Fitting a nanobody to the helical face of a HEPN domain protein

A helical surface poses a particular chemical problem: its backbone hydrogen bonds are largely satisfied internally, so a binder must work mostly with side chains, covering the nonpolar ones without leaving charged neighbours stripped of water and unpartnered. The target here, a HEPN domain-containing protein from Pseudomonadota, presents such a mixed surface to a nanobody of 118 residues. All structures and effects on binding are a model's predictions, presumably reasonable but not measured.

Target sequence: MKPTLQAHLLERAASFLVMADHVAEPEARLCGEPLLQNVGYALELGLKALLVERGWDDDRCRIEVRHDIAKALGEAAKVGFVPAHPDLAALIATISPYYKRHGLSELVATGGLAMSPDQALAVTRSLLDQVRVSVTK

Starting nanobody: QVQLQESGGGLVQAGGSLRLSCAASGSIDIFSTMGWYRQAPGKEREFVAAIGYFGFTFYADSVKGRFTISRDNAKNTVYLQMNSLKPEDTAVYYCAVSENIGSPLSYWGQGTQVTVSS

In silico complex, binder last:
């Protein structure tokens, strides 16, 4: 079976989330940079998969979103996406400014995200579960 | 339930090559990730490589350029081609697969020994 673009994007997102779980420090109270980098990739690609399912093409994702996860979430809302997990918007709002400019080390150094590794992983997985339902219909 | 069967391990001289295989039986989610991990004596298990159903790949920095992961979905089999082997690659290599989209790897094979002599 040849994958659609949105299925391909979602596969990549899922793989990055598996990697995020793998690089999470055991018993860490706060998220480290390797975890957040992979969470960021998963969030970006998951939201792009949703946008493509709703009619965007790859060029539009590249030009209008690039690596701006917060913008991707805003565009998803315009096409009817409502996050199932209440903490998704807060996670994205916190990491997106740093993620898009390769500055996650600064966020980690300041302790600016109070979310635990397990919480960040669960929030991200909730997004991918929602997108999967849309993509596989 | 997924069962994993690894093969292809053995003894090889430094600079040599080996190809590992891991066949999965049972139902595999099309968004599953399959991967290889290794554990040397007295050390923690470490990630080696992973591949998604549609071919997206990841590698540990220590193996990039030397190892290649591939997947045959018709056979539910993942392969690890290991070239330019070094003594520090000596370990038991484990195949693993994720149960659901983005889930931790929860099904593991029994492992196959790879020994690289100087």
């Amino acid at each position: 079976m040849k994958p659609t673009l949105q299925a391909h994007l979602l596969e990549r997102a899922a793989s990055f989330l598996v990697m995020a779980d793998h690089v999470a420090e055991p018993e860490a109270r706060l998220c480290g940079e390797p975890l957040l980098q992979n969470v960021g990739y998963a969030l970006e690609l998951g939201l792009k998969a949703l946008l493509v399912e709703r009619g965007w093409d790859d060029d539009r994702c590249r030009i209008e979103v690039r690596h701006d996860i917060a913008k991707a979430l805003g565009e998803a809302a315009k096409v009817g996406f409502v996050p199932a997990h209440p903490d998704l918007a807060a996670l994205i709002a916190t990491i997106s400014p740093y993620y898009k400019r390769h500055g996650l080390s600064e966020l980690v150094a300041t302790g600016g995200l109070a979310m635990s590794p397990d919480q960040a992983l669960a929030v991200t997985r909730s997004l991918l579960d929602q997108v999967r339902v849309s993509v596989t219909k | 339930q997924v069962q994993l069967q690894e093969s292809g391990g053995g003894l090889v001289q430094a600079g040599g090559s080996l190809r590992l295989s891991c066949a999965a039986s049972g139902s595999i989610d099309i968004f599953s990730t399959m991967g290889w991990y290794r554990q040397a004596p007295g050390k923690e298990r470490e990630f080696v490589a992973a591949i998604g159903y549609f071919g997206f790949t990841f590698y540990a920095d220590s193996v990039k350029g030397r190892f290649t992961i591939s997947r045959d979905n018709a056979k539910n089999t993942v392969y690890l081609q290991m070239n330019s082997l070094k003594p520090e690659d000596t370990a038991v290599y484990y195949c693993a697969v994720s149960e659901n989209i983005g889930s931790p790897l929860s099904y593991w094979g029994q492992g196959t020994q790879v020994t690289v002599s100087s």

Residues are numbered sequentially along each chain, not by an antibody scheme. At the start, CDR1 reaches target Arg132, CDR2 gathers around target Glu11, CDR3 contacts target Ala14, Asp21 and Leu128 among others, and the framework covers target Met19 and His22. Each variant is made from, and compared with, the best design so far, called the template.

Judged against the starting template, the Phe58 to Tyr variant has a looser predicted hold on the target. In CDR2, Phe58 rests against target Ser15, Phe16 and Met19, whereas the tyrosine variant cannot be placed reliably. A hydroxyl may be unwelcome on this largely nonpolar patch. Phenylalanine stays.

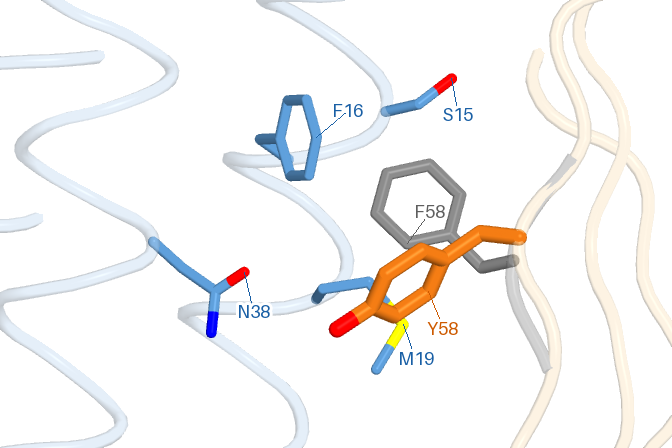
Phe58 to Tyr, with the old side chain in gray, the new one in orange, and target Ser15, Phe16, Met19 and Asn38 in blue. Here and below, any dashes link polar atoms that lie close in one sampled model; only those that persist from model to model count as bonds in the text.

In comparison to the template, the binder carrying Thr33 to Ile shows a gain in predicted affinity. This CDR1 threonine only grazes target Ser15 and Val18, while isoleucine packs against both. The larger nonpolar side chain probably fills the space better, although binder Phe31 loses contact with target Glu11, and binder Phe58 with target Phe16. The variant becomes the template.

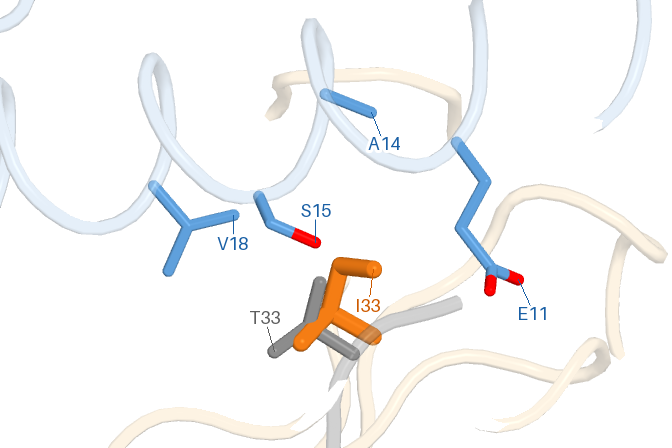
Thr33 to Ile, with target Glu11, Ala14, Ser15 and Val18.

Put simply, Ile30 to Thr is expected to leave the binder sticking about as before. This CDR1 isoleucine has no persistent partner, and threonine merely brushes target Arg132, suggesting a peripheral position. Binder Phe31 regains target Glu11, but the mutation is not kept.

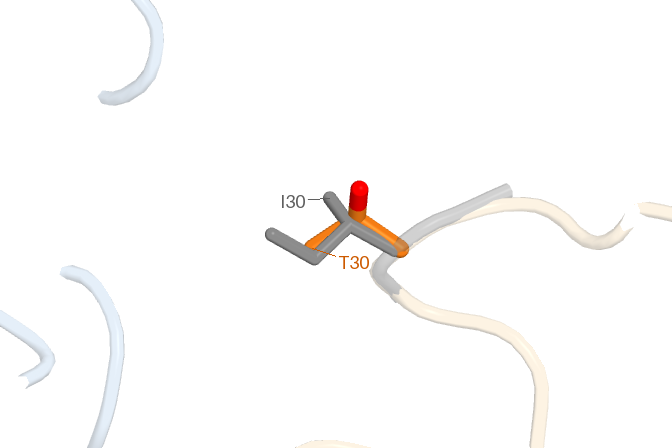
Ile30 to Thr, with no target residue near enough to be drawn.

Should the binder carry Gly102 to Ala, its computed affinity falls sharply. The backbone of this CDR3 glycine hydrogen-bonds to target Arg125; alanine instead lies against target Asp129. Binder Phe58 picks up target Val18, but binder Ile33, Ile101 and Pro104 lose target Ser15, Asp129 and Asp21, respectively. Such scattered changes from one methyl group suggest that the binder is pushed out of position. Glycine is retained.

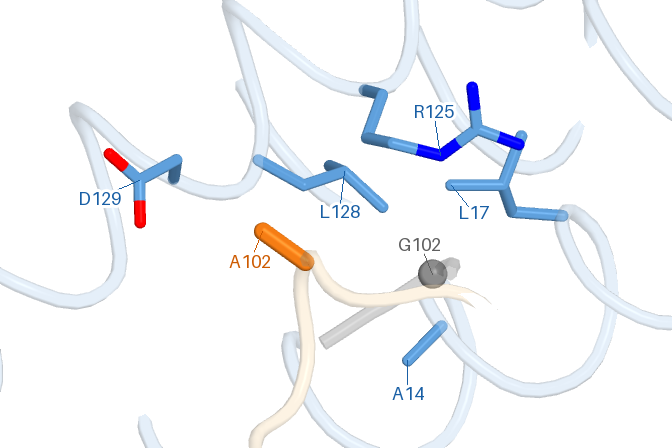
Gly102 to Ala, with target Ala14, Leu17, Arg125, Leu128 and Asp129.

With Gly102 to Leu, the nanobody is predicted to bind far less strongly, and the template stands. No dependable arrangement emerges to replace the one in which glycine bonds to target Arg125. As with alanine, there may be no room for a side chain, or the loop may need a conformation that only glycine adopts easily.

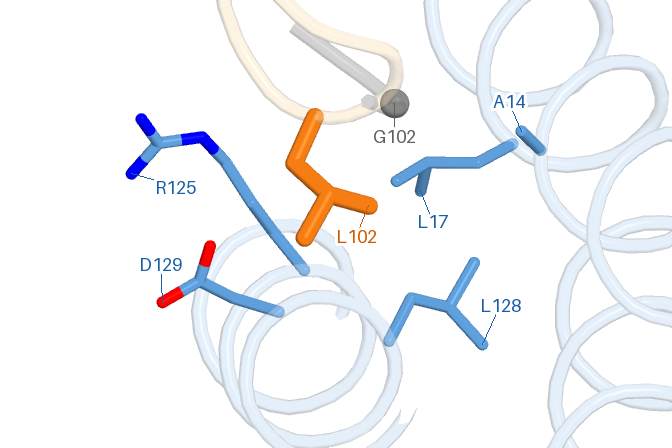
Gly102 to Leu, among target Ala14, Leu17, Arg125, Leu128 and Asp129.

Against the template, the modelled hold of the Ser103 to Glu variant is neither firmer nor looser. Serine, in CDR3, lightly touches target Val18 and Arg125, while glutamate leans on the arginine. Despite their opposite charges, no salt bridge appears, and any attraction may be offset by the cost of shedding water. Serine remains.

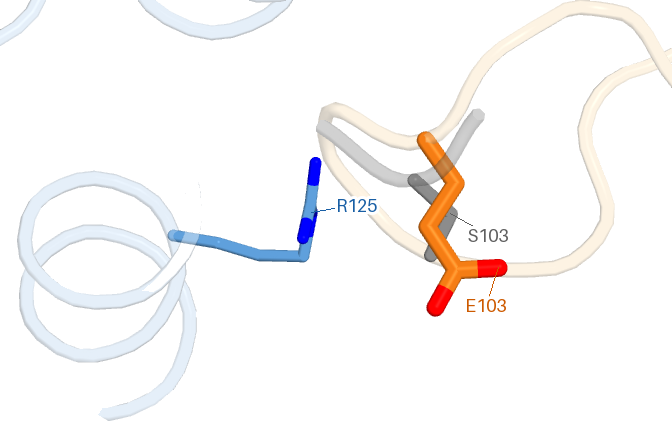
Ser103 to Glu, beside target Arg125.

The binder carrying Tyr53 to His shows a predicted gain in affinity over the template. Both residues hydrogen-bond to target Glu11 through the CDR2 backbone, so the contacts do not explain the advantage of the smaller, more polar ring. His53 is carried forward with Ile33.

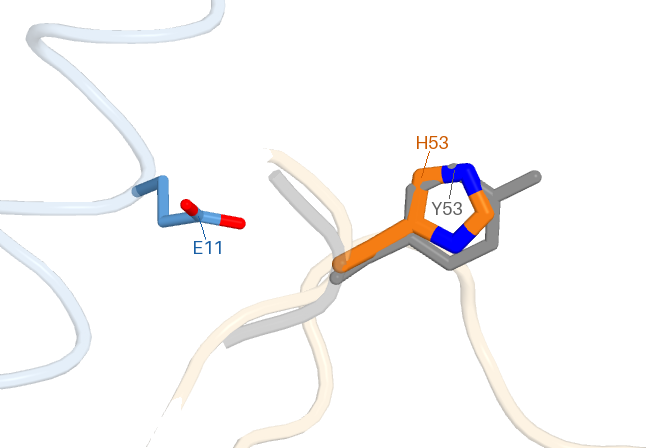
Tyr53 to His, beside target Glu11.

Phe54 to Leu makes the binder stick much less tightly in the prediction. This CDR2 phenylalanine covers target Met1, Pro3, Ala7 and Glu11. Leucine keeps the latter two, preserves the backbone bond to Glu11 and adds target His8, but lets go of Met1 and Pro3. The broad ring seems better suited to the target's N-terminal loop, and it is kept.

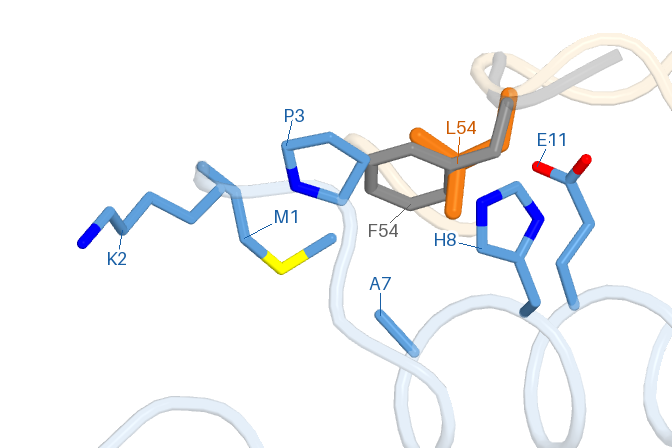
Phe54 to Leu, with target Met1, Lys2, Pro3, Ala7, His8 and Glu11.

Should the binder carry Pro104 to Leu, its affinity is expected to fall. Either residue sits against target Asp21, so the contacts offer no explanation. Proline restricts the backbone and may help to hold CDR3 in shape. The template is unchanged.

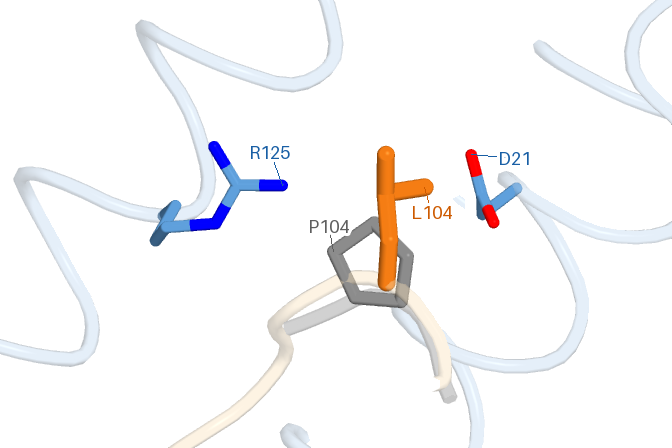
Pro104 to Leu, with target Asp21 and Arg125.

If the mutation is Gly102 to Phe, the nanobody is predicted to bind far less strongly. In the current template, glycine skims target Ala14, Leu17, Val18 and Arg125; with phenylalanine, the binder's placement is uncertain. Together with alanine and leucine, this points to a tight space or a backbone shape peculiar to glycine, which again stays.

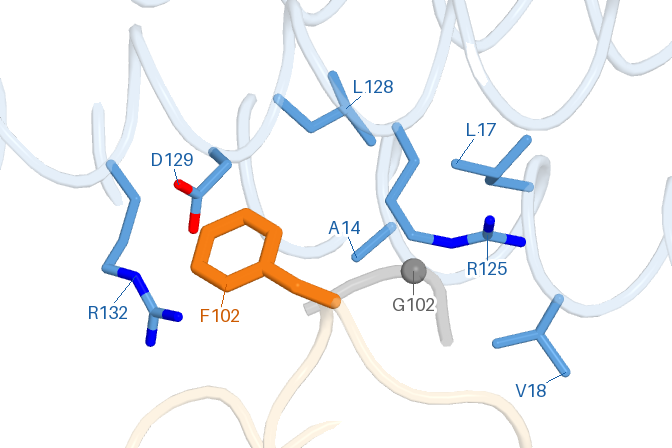
Gly102 to Phe, laid onto the template's pose, with target Ala14, Leu17, Val18, Arg125, Leu128, Asp129 and Arg132.

Judged against the template, the Leu105 to Phe variant has a firmer computed hold. Leucine, in CDR3, scarcely reaches target Val18, whereas phenylalanine settles onto it, plausibly burying more nonpolar surface. Elsewhere, binder Phe31 recovers target Glu11, and framework Tyr37 gains a hydrogen bond to target His22. Phe105 joins the template.

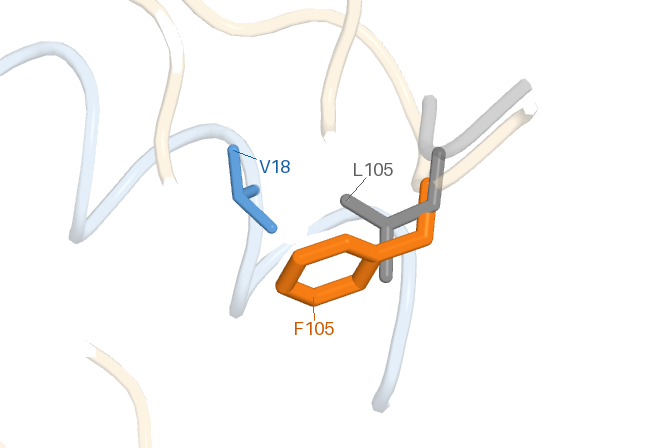
Leu105 to Phe, beside target Val18.

Relative to this template, the binder carrying Phe58 to Ile shows essentially no change in predicted affinity. Isoleucine keeps the ring's contacts with target Ser15 and Met19 and adds target Phe16. Read alongside the tyrosine variant, this suggests that nonpolar character matters more here than aromaticity. The mutation is not adopted.

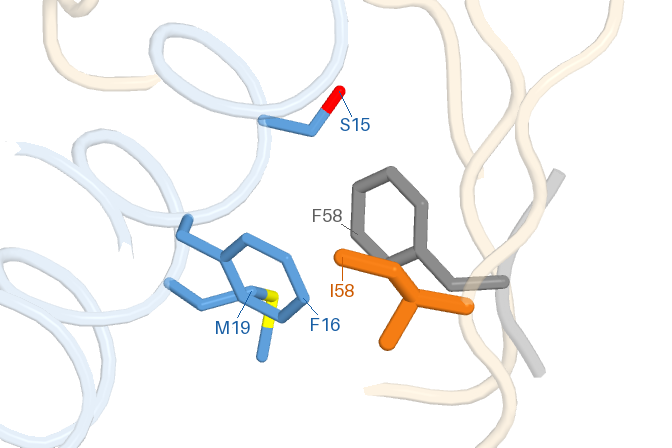
Phe58 to Ile, with target Ser15, Phe16 and Met19.

Phe56 to Asn makes the modelled binder stick less tightly. The CDR2 ring lies across target Glu11, Arg12, Ser15 and Phe16. Asparagine keeps the backbone bond to Glu11 and the Arg12 contact, and adds hydrogen bonds to target His8 and Glu11, but leaves Ser15 and Phe16. Binder Phe58 also trades target Met19 for Phe16. The new bonds, which compete with water, apparently cannot repay the lost packing, and Phe56 stays.

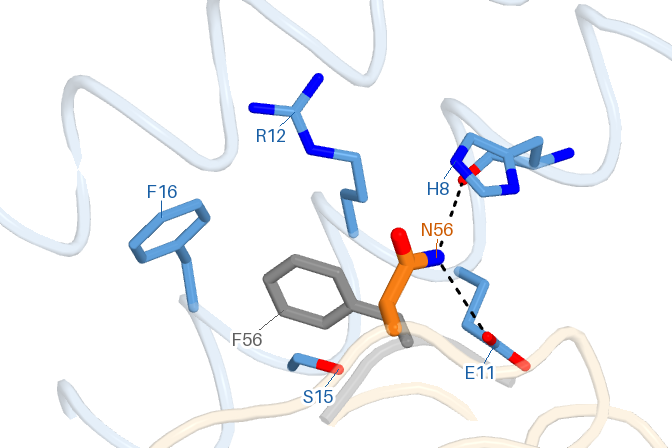
Phe56 to Asn, with target His8, Glu11, Arg12, Ser15 and Phe16.

Should the template, now containing Phe105, carry Phe54 to Leu, its predicted affinity again falls steeply. Leucine this time retains target Pro3 and once more gains target His8, but it still loses target Met1, and binder Phe31 parts from target Glu11. The Met1 loss common to both leucine variants suggests that the ring's reach matters. The mutation is set aside.

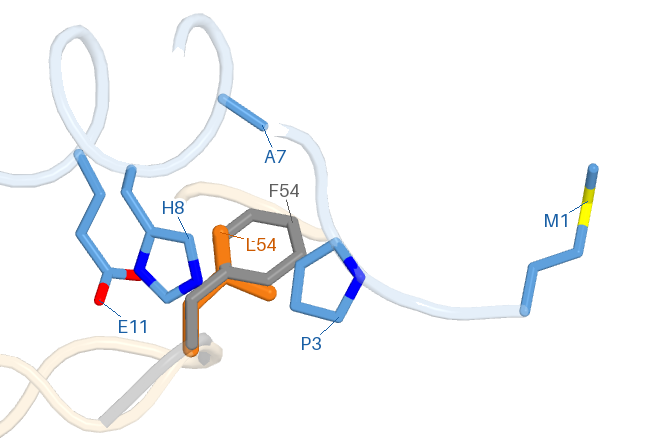
Phe54 to Leu, with target Met1, Pro3, Ala7, His8 and Glu11.

With Gly55 to Tyr, the nanobody is expected to bind less strongly. The backbone bond to target Glu11 survives, but the ring finds no partner, while binder Phe31 and Ile33 lose target Glu11 and Ser15, respectively. Replacing glycine may strain the CDR2 turn. The template stands.

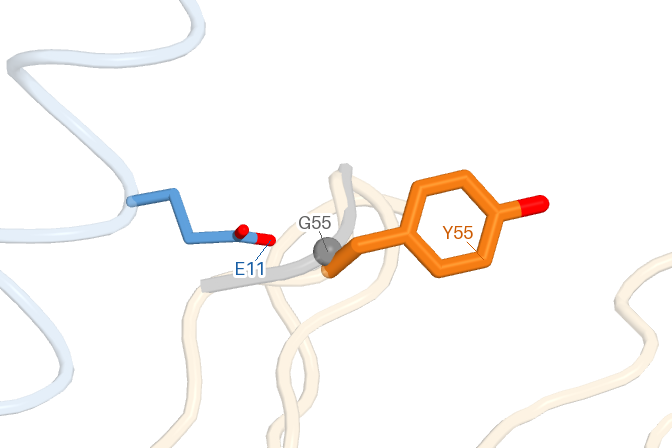
Gly55 to Tyr, beside target Glu11.

The best design overall combines Thr33 to Ile, Tyr53 to His and Leu105 to Phe. It is predicted to bind far better than the starting nanobody, and its interface is modelled with confidence.

Final nanobody: QVQLQESGGGLVQAGGSLRLSCAASGSIDIFSIMGWYRQAPGKEREFVAAIGHFGFTFYADSVKGRFTISRDNAKNTVYLQMNSLKPEDTAVYYCAVSENIGSPFSYWGQGTQVTVSS

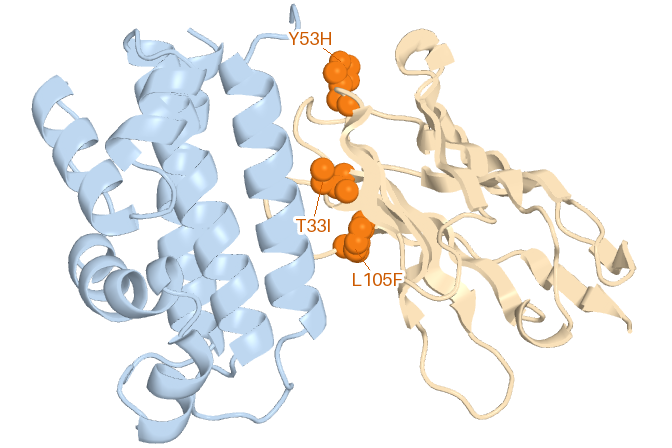
The whole final complex, with the target in pale blue, the binder in pale orange, and the Ile33, His53 and Phe105 side chains as orange spheres.

The predictions favor a binder that pairs nonpolar packing with well-placed polar bonds. The backbone of binder residues 53 to 56 bonds to target Glu11, binder Asp29 forms a salt bridge with target Arg132, and binder Tyr37 bonds to target His22. Binder Phe31 and Ile101 pack around target Leu10 and Arg132, and binder Phe47 covers target Met19 and His22, although these three, like Asp29 and Tyr37, are untested by mutation.

Among the binder positions varied, the predictions favor substantial nonpolar side chains at 33 and 105 against target Val18, phenylalanine at 54 and 56, phenylalanine or isoleucine at 58, and histidine over tyrosine at 53. Positions 30 and 103 tolerate the changes tried. The predictions disfavor a hydroxyl on the ring at 58, asparagine at 56, tyrosine for Gly55 and leucine for Pro104, and above all leucine at 54 or any of the side chains tried in place of Gly102.